Shaping an antibody Fv against a CdiI immunity protein

A histidine near the start of the target chain sits on a helical surface, with charged and hydrophobic residues around it. The target is a CdiI immunity protein domain-containing protein from an unclassified Amycolatopsis, possibly a single domain of it.

Target sequence: MPMSRHFEDFLTAYCAAEEDLTDTAKILRQHPDSELAQRVRAEIDTVISDRLLTLDDARRLMSRTFRTPAEAAEWLAARRVEWFGP

Starting Fv: VH: EVKLVESGGGLGQPGGSLRLSCATSGFKNRRATVNWARQPPGKALEWLGFIRFRPLRGTTEYSASVKGRFTISRDNSQGILYLQMNTLRAEDSATYYCARDLFGPLAYWGQGTSVTVSS VL: DVLMTQTPLSLPVSLGDQASISCRFSQSLVDSRFKSFVEWYLQKSGQSPKLLIYKFPPGDSGVPDRFSGSGSGTDFTLKISRVEAEDLGVYYCFQNGHLPYTFGGGTKLEIK

Backbone model:
Amino acid sequence: MPMSRHFEDFLTAYCAAEEDLTDTAKILRQHPDSELAQRVRAEIDTVISDRLLTLDDARRLMSRTFRTPAEAAEWLAARRVEWFGP
Amino acid sequence: EVKLVESGGGLGQPGGSLRLSCATSGFKNRRATVNWARQPPGKALEWLGFIRFRPLRGTTEYSASVKGRFTISRDNSQGILYLQMNTLRAEDSATYYCARDLFGPLAYWGQGTSVTVSS
Amino acid sequence: DVLMTQTPLSLPVSLGDQASISCRFSQSLVDSRFKSFVEWYLQKSGQSPKLLIYKFPPGDSGVPDRFSGSGSGTDFTLKISRVEAEDLGVYYCFQNGHLPYTFGGGTKLEIK
Repeated sequence: MPMSRHFEDFLTAYCAAEEDLTDTAKILRQHPDSELAQRVRAEIDTVISDRLLTLDDARRLMSRTFRTPAEAAEWLAARRVEWFGP
Repeated sequence: EVKLVESGGGLGQPGGSLRLSCATSGFKNRRATVNWARQPPGKALEWLGFIRFRPLRGTTEYSASVKGRFTISRDNSQGILYLQMNTLRAEDSATYYCARDLFGPLAYWGQGTSVTVSS
Repeated sequence: DVLMTQTPLSLPVSLGDQASISCRFSQSLVDSRFKSFVEWYLQKSGQSPKLLIYKFPPGDSGVPDRFSGSGSGTDFTLKISRVEAEDLGVYYCFQNGHLPYTFGGGTKLEIK
């Protein structure tokens, strides 16, 4: 099951290599009840656990390169902790 | 401060063409999918299609009612999108809106531009 | 394509009434991995549609607490606990889970 188009758009808009991820983290932490935060929170665990962020998607969506799907999932798991806490 | 402004509406002829513009500004992050929708006078809203950012290959999608006749594009200028309307029909008479897609929800809408196709 | 039925088409009310608007879909708009793919919009006369039951940082305004959305599977409901004059207009549901995306036919909330 692939990532939703909505989660793909989130990765492109807020997580691309040229974006300031500290700004992304501030937005999500400061507005946890926002539709943005709730939609990201709802899908991100599945994306991590099922390793839905493929190497091609990371390059295509974010201009980021990973060696394995597990590495991409670990990167995203670190972001989840930064955004929403453990 | 987020703003979308449609322009280019007016009177068209059946079988003719019009090009609408959607100027965007005030976005901290310009990497957003933009949708087009329309509303014929006194009728319901109709989703027409969207264009995604270039990292998503600039992918477009269209409703069946306009596929093959309308084209959504982004020009080389930042923040301007187009709806190219070809093979116009009377049924295309409507107010046309562009809206910023925030991961599904259409959170920001322009004021609309009116298109009338004479019968 | 996902077929959608929005009811009622017209909803006459008195101020202070409770109002309920429904959308039903031919396919589920809920995924166990995702939030609902259904949103509600209000369009007041002469204005652009405005997203309801939504908060987006920064610069977005919230909607009053008297609005609530609910639903599961194929059936979704927007409720207004006590209708105020500013709530009058045409309500649309919108699905963005399946291409092509679709709006409902609209519900006009108006004074009796």

Numbering is sequential along each chain. Nothing is measured in a lab: all structures and outcomes are computed. Each round is compared with the working design, the best so far.

Round 1. Problem: What follows from heavy-chain P to M at position 105, with light-chain R to N at 33 and S to N at 36? Solution: This is a far better predicted binder and becomes the working design. In CDR-H3, proline rests against target R39, while the longer methionine also reaches target E35. In CDR-L1, position 33 gives up its packing against target M1 and T46, and 36 still only grazes target R39. Methionine's reach may help, but no single replacement can be credited.

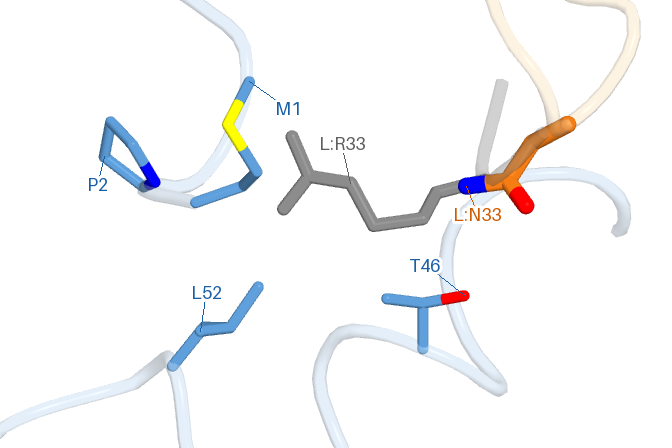
Light-chain R to N at position 33 near target M1 and T46, with the old side chain gray, the new one orange and target residues blue. In every panel, a dashed line is a polar contact in that particular model; the description keeps to bonds found in a majority of the models.

Round 2. Problem: How do heavy-chain T to P at position 33 and light-chain K to N at 35 fare? Solution: The modelled interaction gets stronger, and both are kept. In CDR-H1, proline trades threonine's hydrogen bond to target D9 for packing against it. In CDR-L1, lysine lies against target E43, whereas asparagine touches target R39 and hydrogen-bonds to its backbone. A neutral amide plausibly suits that positive neighbor.

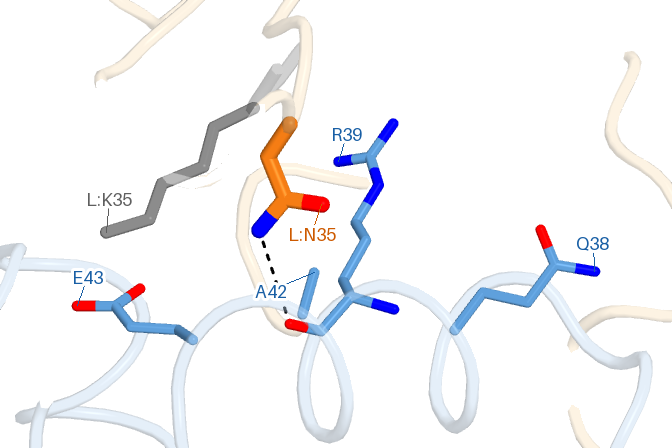
Light-chain K to N at position 35, with target R39 and E43.

Round 3. Problem: What about heavy-chain R to K at position 52 and F to H at 103, plus light-chain E to D at 39? Solution: The variant comes out far behind in the prediction, with no reliable placement on the target. In the working design, heavy-chain R52 (CDR-H2) forms salt bridges with target E8 and D9, and light-chain E39 (CDR-L1) with target R39. Heavy-chain F103 (CDR-H3) nestles among target H6, F7, F10, L36, R39 and V40. Keeping the charges is not enough; altered reach or a more polar ring could be responsible.

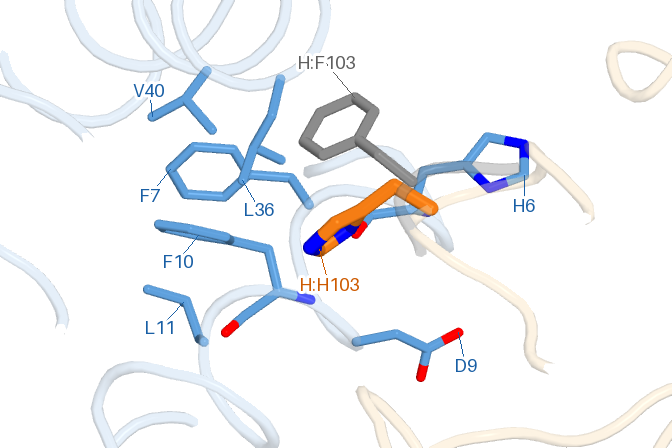
Heavy-chain F to H at position 103, laid onto the earlier pose, with target F7, F10 and L36.

Round 4. Problem: What happens with heavy-chain R to V at position 31 and F to L at 103? Solution: The pair is expected to reduce affinity sharply, and the binder shifts. In CDR-H1, valine touches target A13 and E19 but cannot keep arginine's salt bridges to E18 and E19. Leucine moves toward target Y14, I27 and L28, suggesting that hydrophobicity alone may not secure phenylalanine's seat.

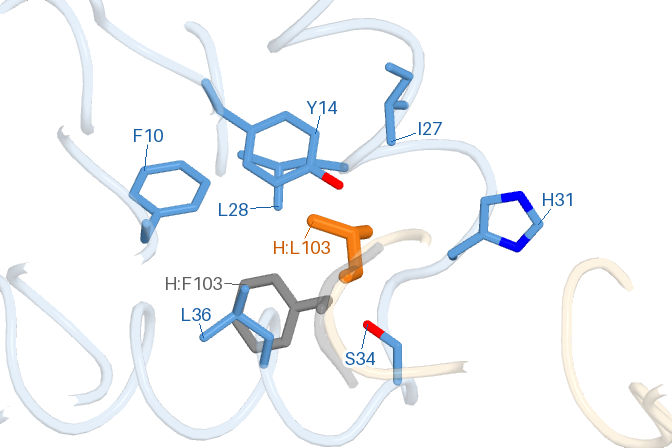
Heavy-chain F to L at position 103, the old binder laid onto the new pose, with target Y14, I27 and L28.

Round 5. Problem: Where do heavy-chain K to H at position 28 and light-chain F to L at 37 lead? Solution: They give a poorer predicted binder. In CDR-H1, lysine's salt bridge to target D23 fades to a glancing touch with the mostly neutral histidine. In CDR-L1, phenylalanine leans on target H6, which the smaller leucine hardly reaches. Either loss could matter.

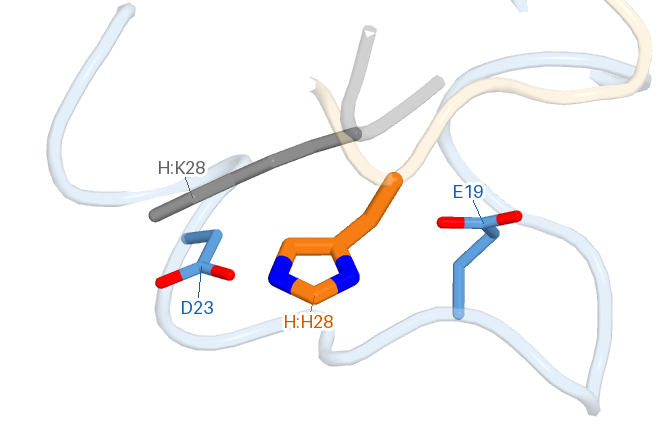
Heavy-chain K to H at position 28, with target E19 and D23.

Round 6. Problem: What comes of heavy-chain F to M at position 103 and light-chain P to A at 58? Solution: The modelled interaction gets weaker. Methionine keeps target F10 and L36 but, like leucine, drifts toward Y14, I27 and L28, perhaps for want of a flat ring. In CDR-L2, proline's packing against target I27 and H31 disappears with alanine.

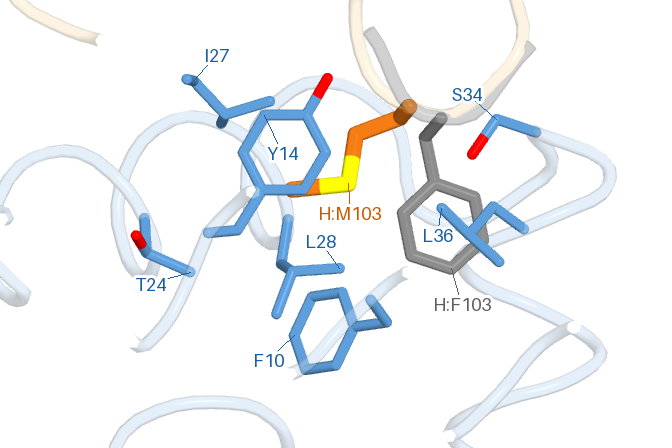
Heavy-chain F to M at position 103, the old binder laid onto the new pose, with target F10, Y14 and L36.

Round 7. Problem: How does the light chain take N to D at position 36, F to W at 37 and Y to L at 54? Solution: This combination falls behind in the prediction. The aspartate's backbone hydrogen-bonds to target R39, and tryptophan covers both target H6 and R39. At framework position 54, tyrosine's hydrogen bond to target D33 gives way to backbone bonds with target E35. Meanwhile heavy-chain F103 and G104 lose backbone bonds to the target, which may outweigh the new contacts.

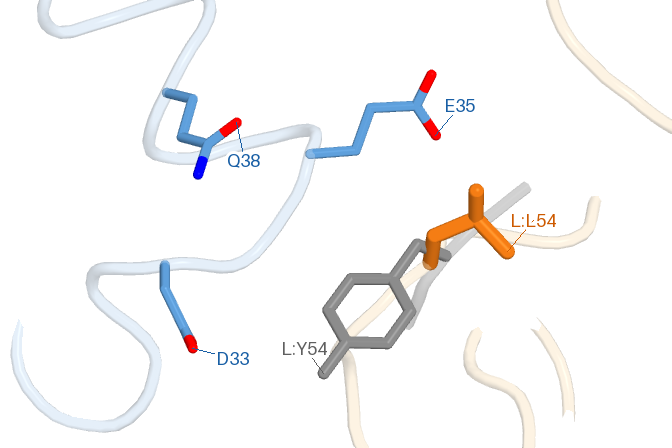
Light-chain Y to L at position 54, with target D33 and E35.

Round 8. Problem: What is the effect of heavy-chain M to A at position 105 with light-chain P to A at 58? Solution: Affinity is expected to drop. Methionine spans target E35 and R39, while alanine only brushes target L36. Position 58 again loses target I27 and H31. Both alanines probably offer too little surface.

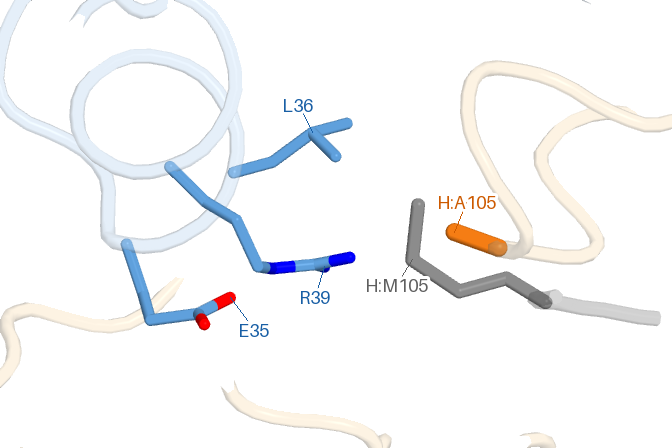
Heavy-chain M to A at position 105, with target E35, L36 and R39.

Round 9. Problem: What about heavy-chain F to D at position 103 and light-chain G to Y at 59? Solution: The result is a far poorer predicted binder, with no dependable pose. Aspartate puts a charge where phenylalanine meets greasy target F7, F10, L36 and V40, which is likely costly. Tyrosine also adds bulk to CDR-L2, where glycine only skims target H31.

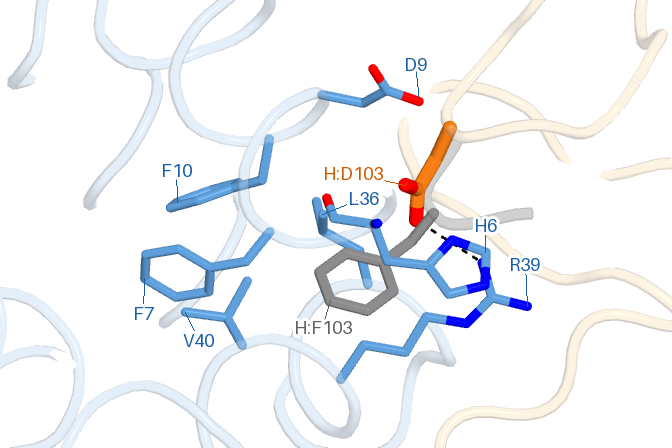
Heavy-chain F to D at position 103, with target F7, F10, L36 and V40.

Round 10. Problem: How do light-chain P to L at position 58 and N to K at 96 turn out? Solution: The modelled interaction gets much weaker, and the binder is displaced. Leucine keeps none of proline's contacts. In CDR-L3, asparagine packs against target H6 and uses its backbone to bond with target R5 and H6; lysine merely grazes target E35. A long positive side chain may fit badly near R5.

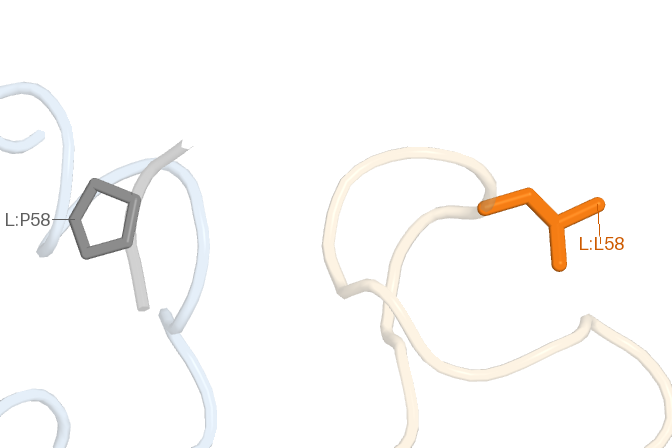
Light-chain P to L at position 58, the old binder laid onto the new pose, with no target residue close enough to draw.

Round 11. Problem: What follows from heavy-chain P to M at position 33 and F to Y at 50? Solution: The prediction puts this variant far behind. Position 33 still touches target D9, and 50, in CDR-H2, still touches target R5, so these contacts do not explain it. Heavy-chain N29 loses its hold on target A13 and Y14, possibly because CDR-H1 rearranges.

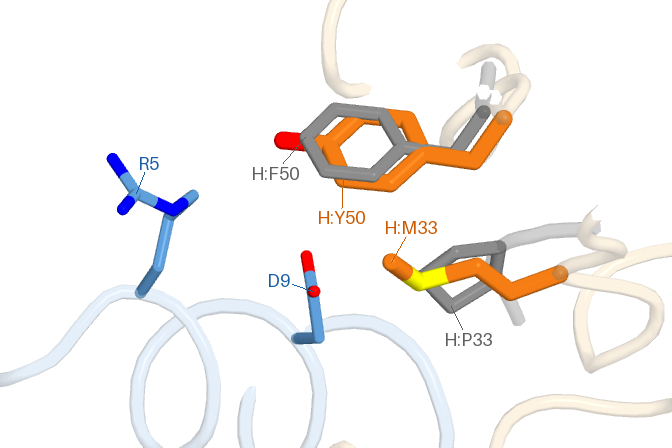
Heavy-chain P to M at position 33 and F to Y at 50, with target R5 and D9.

Round 12. Problem: What happens with heavy-chain R to K at position 31 and G to D at 104, plus light-chain K to Y at 55? Solution: They are expected to reduce affinity greatly, and no trustworthy pose emerges. The original residues supply salt bridges from heavy-chain R31 to target E18 and E19, a backbone bond from heavy-chain G104 to target H6, and a salt bridge from light-chain K55 (CDR-L2) to target D33. Aspartate may crowd glycine's space, and tyrosine cannot form a salt bridge, but the cause stays unresolved.

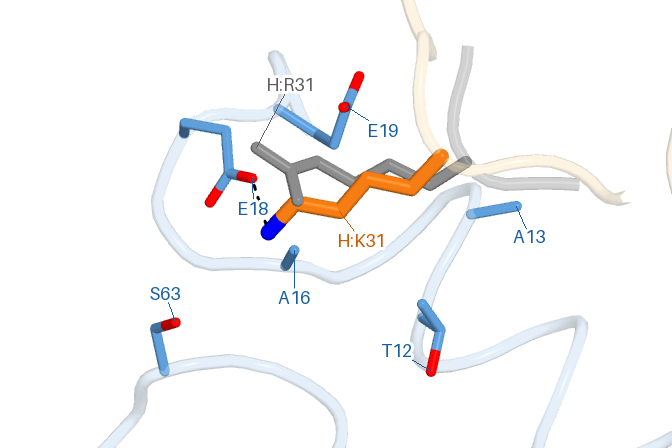
Heavy-chain R to K at position 31, with target E18 and E19.

Round 13. Problem: How do heavy-chain A to P at position 32 and R to G at 57, with light-chain N to A at 35, compare? Solution: Together they make a poorer predicted binder. Proline brings CDR-H1 into fuller contact with target A13, and position 57, in CDR-H2, has no lasting contact either way. Alanine lacks asparagine's amide and loses the bond to target R39's backbone, a plausible cost.

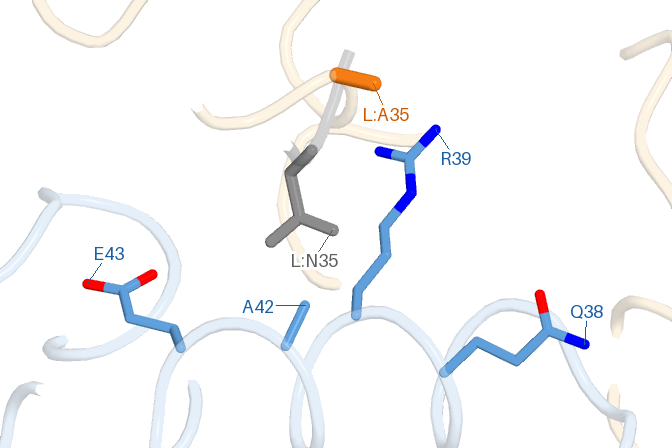
Light-chain N to A at position 35, with target R39 and E43.

Round 14. Problem: What comes of heavy-chain L to D at position 102 and light-chain N to S at 96? Solution: The pair is expected to enhance affinity and joins the working design. In CDR-H3, aspartate keeps leucine's packing against target Y14 and adds a hydrogen bond. Serine retains the backbone bond to target H6 and also hydrogen-bonds through its side chain. These short polar groups may both help, and the gain comes despite losing heavy-chain K28's salt bridge to target D23.

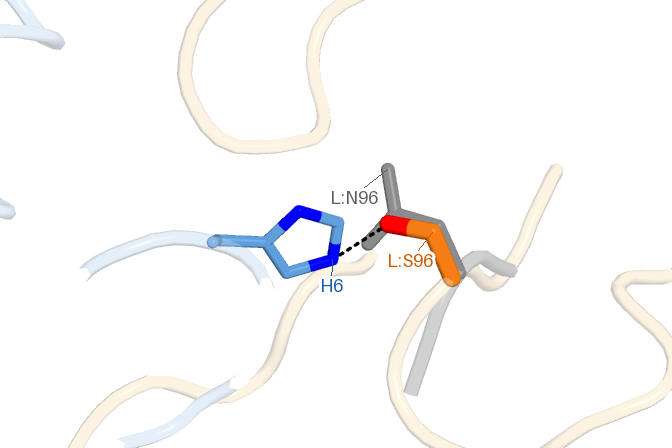
Light-chain N to S at position 96, with target H6.

Round 15. Problem: Where do heavy-chain R to P at position 31 and D to G at 102, with light-chain N to V at 33, lead? Solution: The modelled interaction gets far weaker, leaving the pose uncertain. Arginine's salt bridges to target E18 and E19, aspartate's hydrogen bond to target Y14 and asparagine's to target E43 all use polar side chains, which these replacements lack.

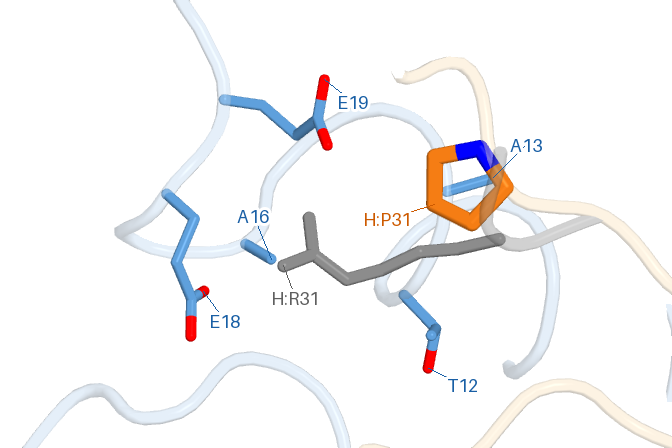
Heavy-chain R to P at position 31, laid onto the earlier pose, with target E18 and E19.

The best design is that of round 14, which also carries the replacements from rounds 1 and 2. It is a far better predicted binder than the start, with a confidently modelled interface.

Final Fv: VH: EVKLVESGGGLGQPGGSLRLSCATSGFKNRRAPVNWARQPPGKALEWLGFIRFRPLRGTTEYSASVKGRFTISRDNSQGILYLQMNTLRAEDSATYYCARDDFGMLAYWGQGTSVTVSS VL: DVLMTQTPLSLPVSLGDQASISCRFSQSLVDSNFNNFVEWYLQKSGQSPKLLIYKFPPGDSGVPDRFSGSGSGTDFTLKISRVEAEDLGVYYCFQSGHLPYTFGGGTKLEIK

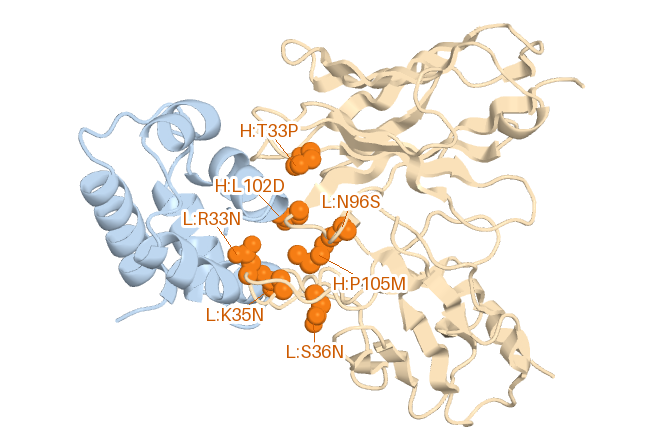
The whole final complex, target pale blue and binder pale orange, with side chains that differ from the start as orange spheres.

What does this target want? Replacements are tested only in groups, so individual preferences are inferences. The predictions favor phenylalanine at heavy-chain 103 against target F7, F10, L36 and V40, with glycine at 104 beside target H6 and methionine at 105 across target E35 and R39. They favor heavy-chain arginines at 31, for target E18 and E19, and 52, for target E8 and D9, and light-chain E39 opposite target R39.

Short polar side chains appear to suit heavy-chain 102 (aspartate, for target Y14) and light-chain 33 and 35 (asparagines, for target E43 and R39) and 96 (serine, for target H6). The favored design also has prolines at heavy-chain 33 and light-chain 58, and phenylalanines at heavy-chain 50 and light-chain 37. The predictions argue against replacing heavy-chain F103 or R31, putting lysine at light-chain 96, or trimming contacting side chains to alanine.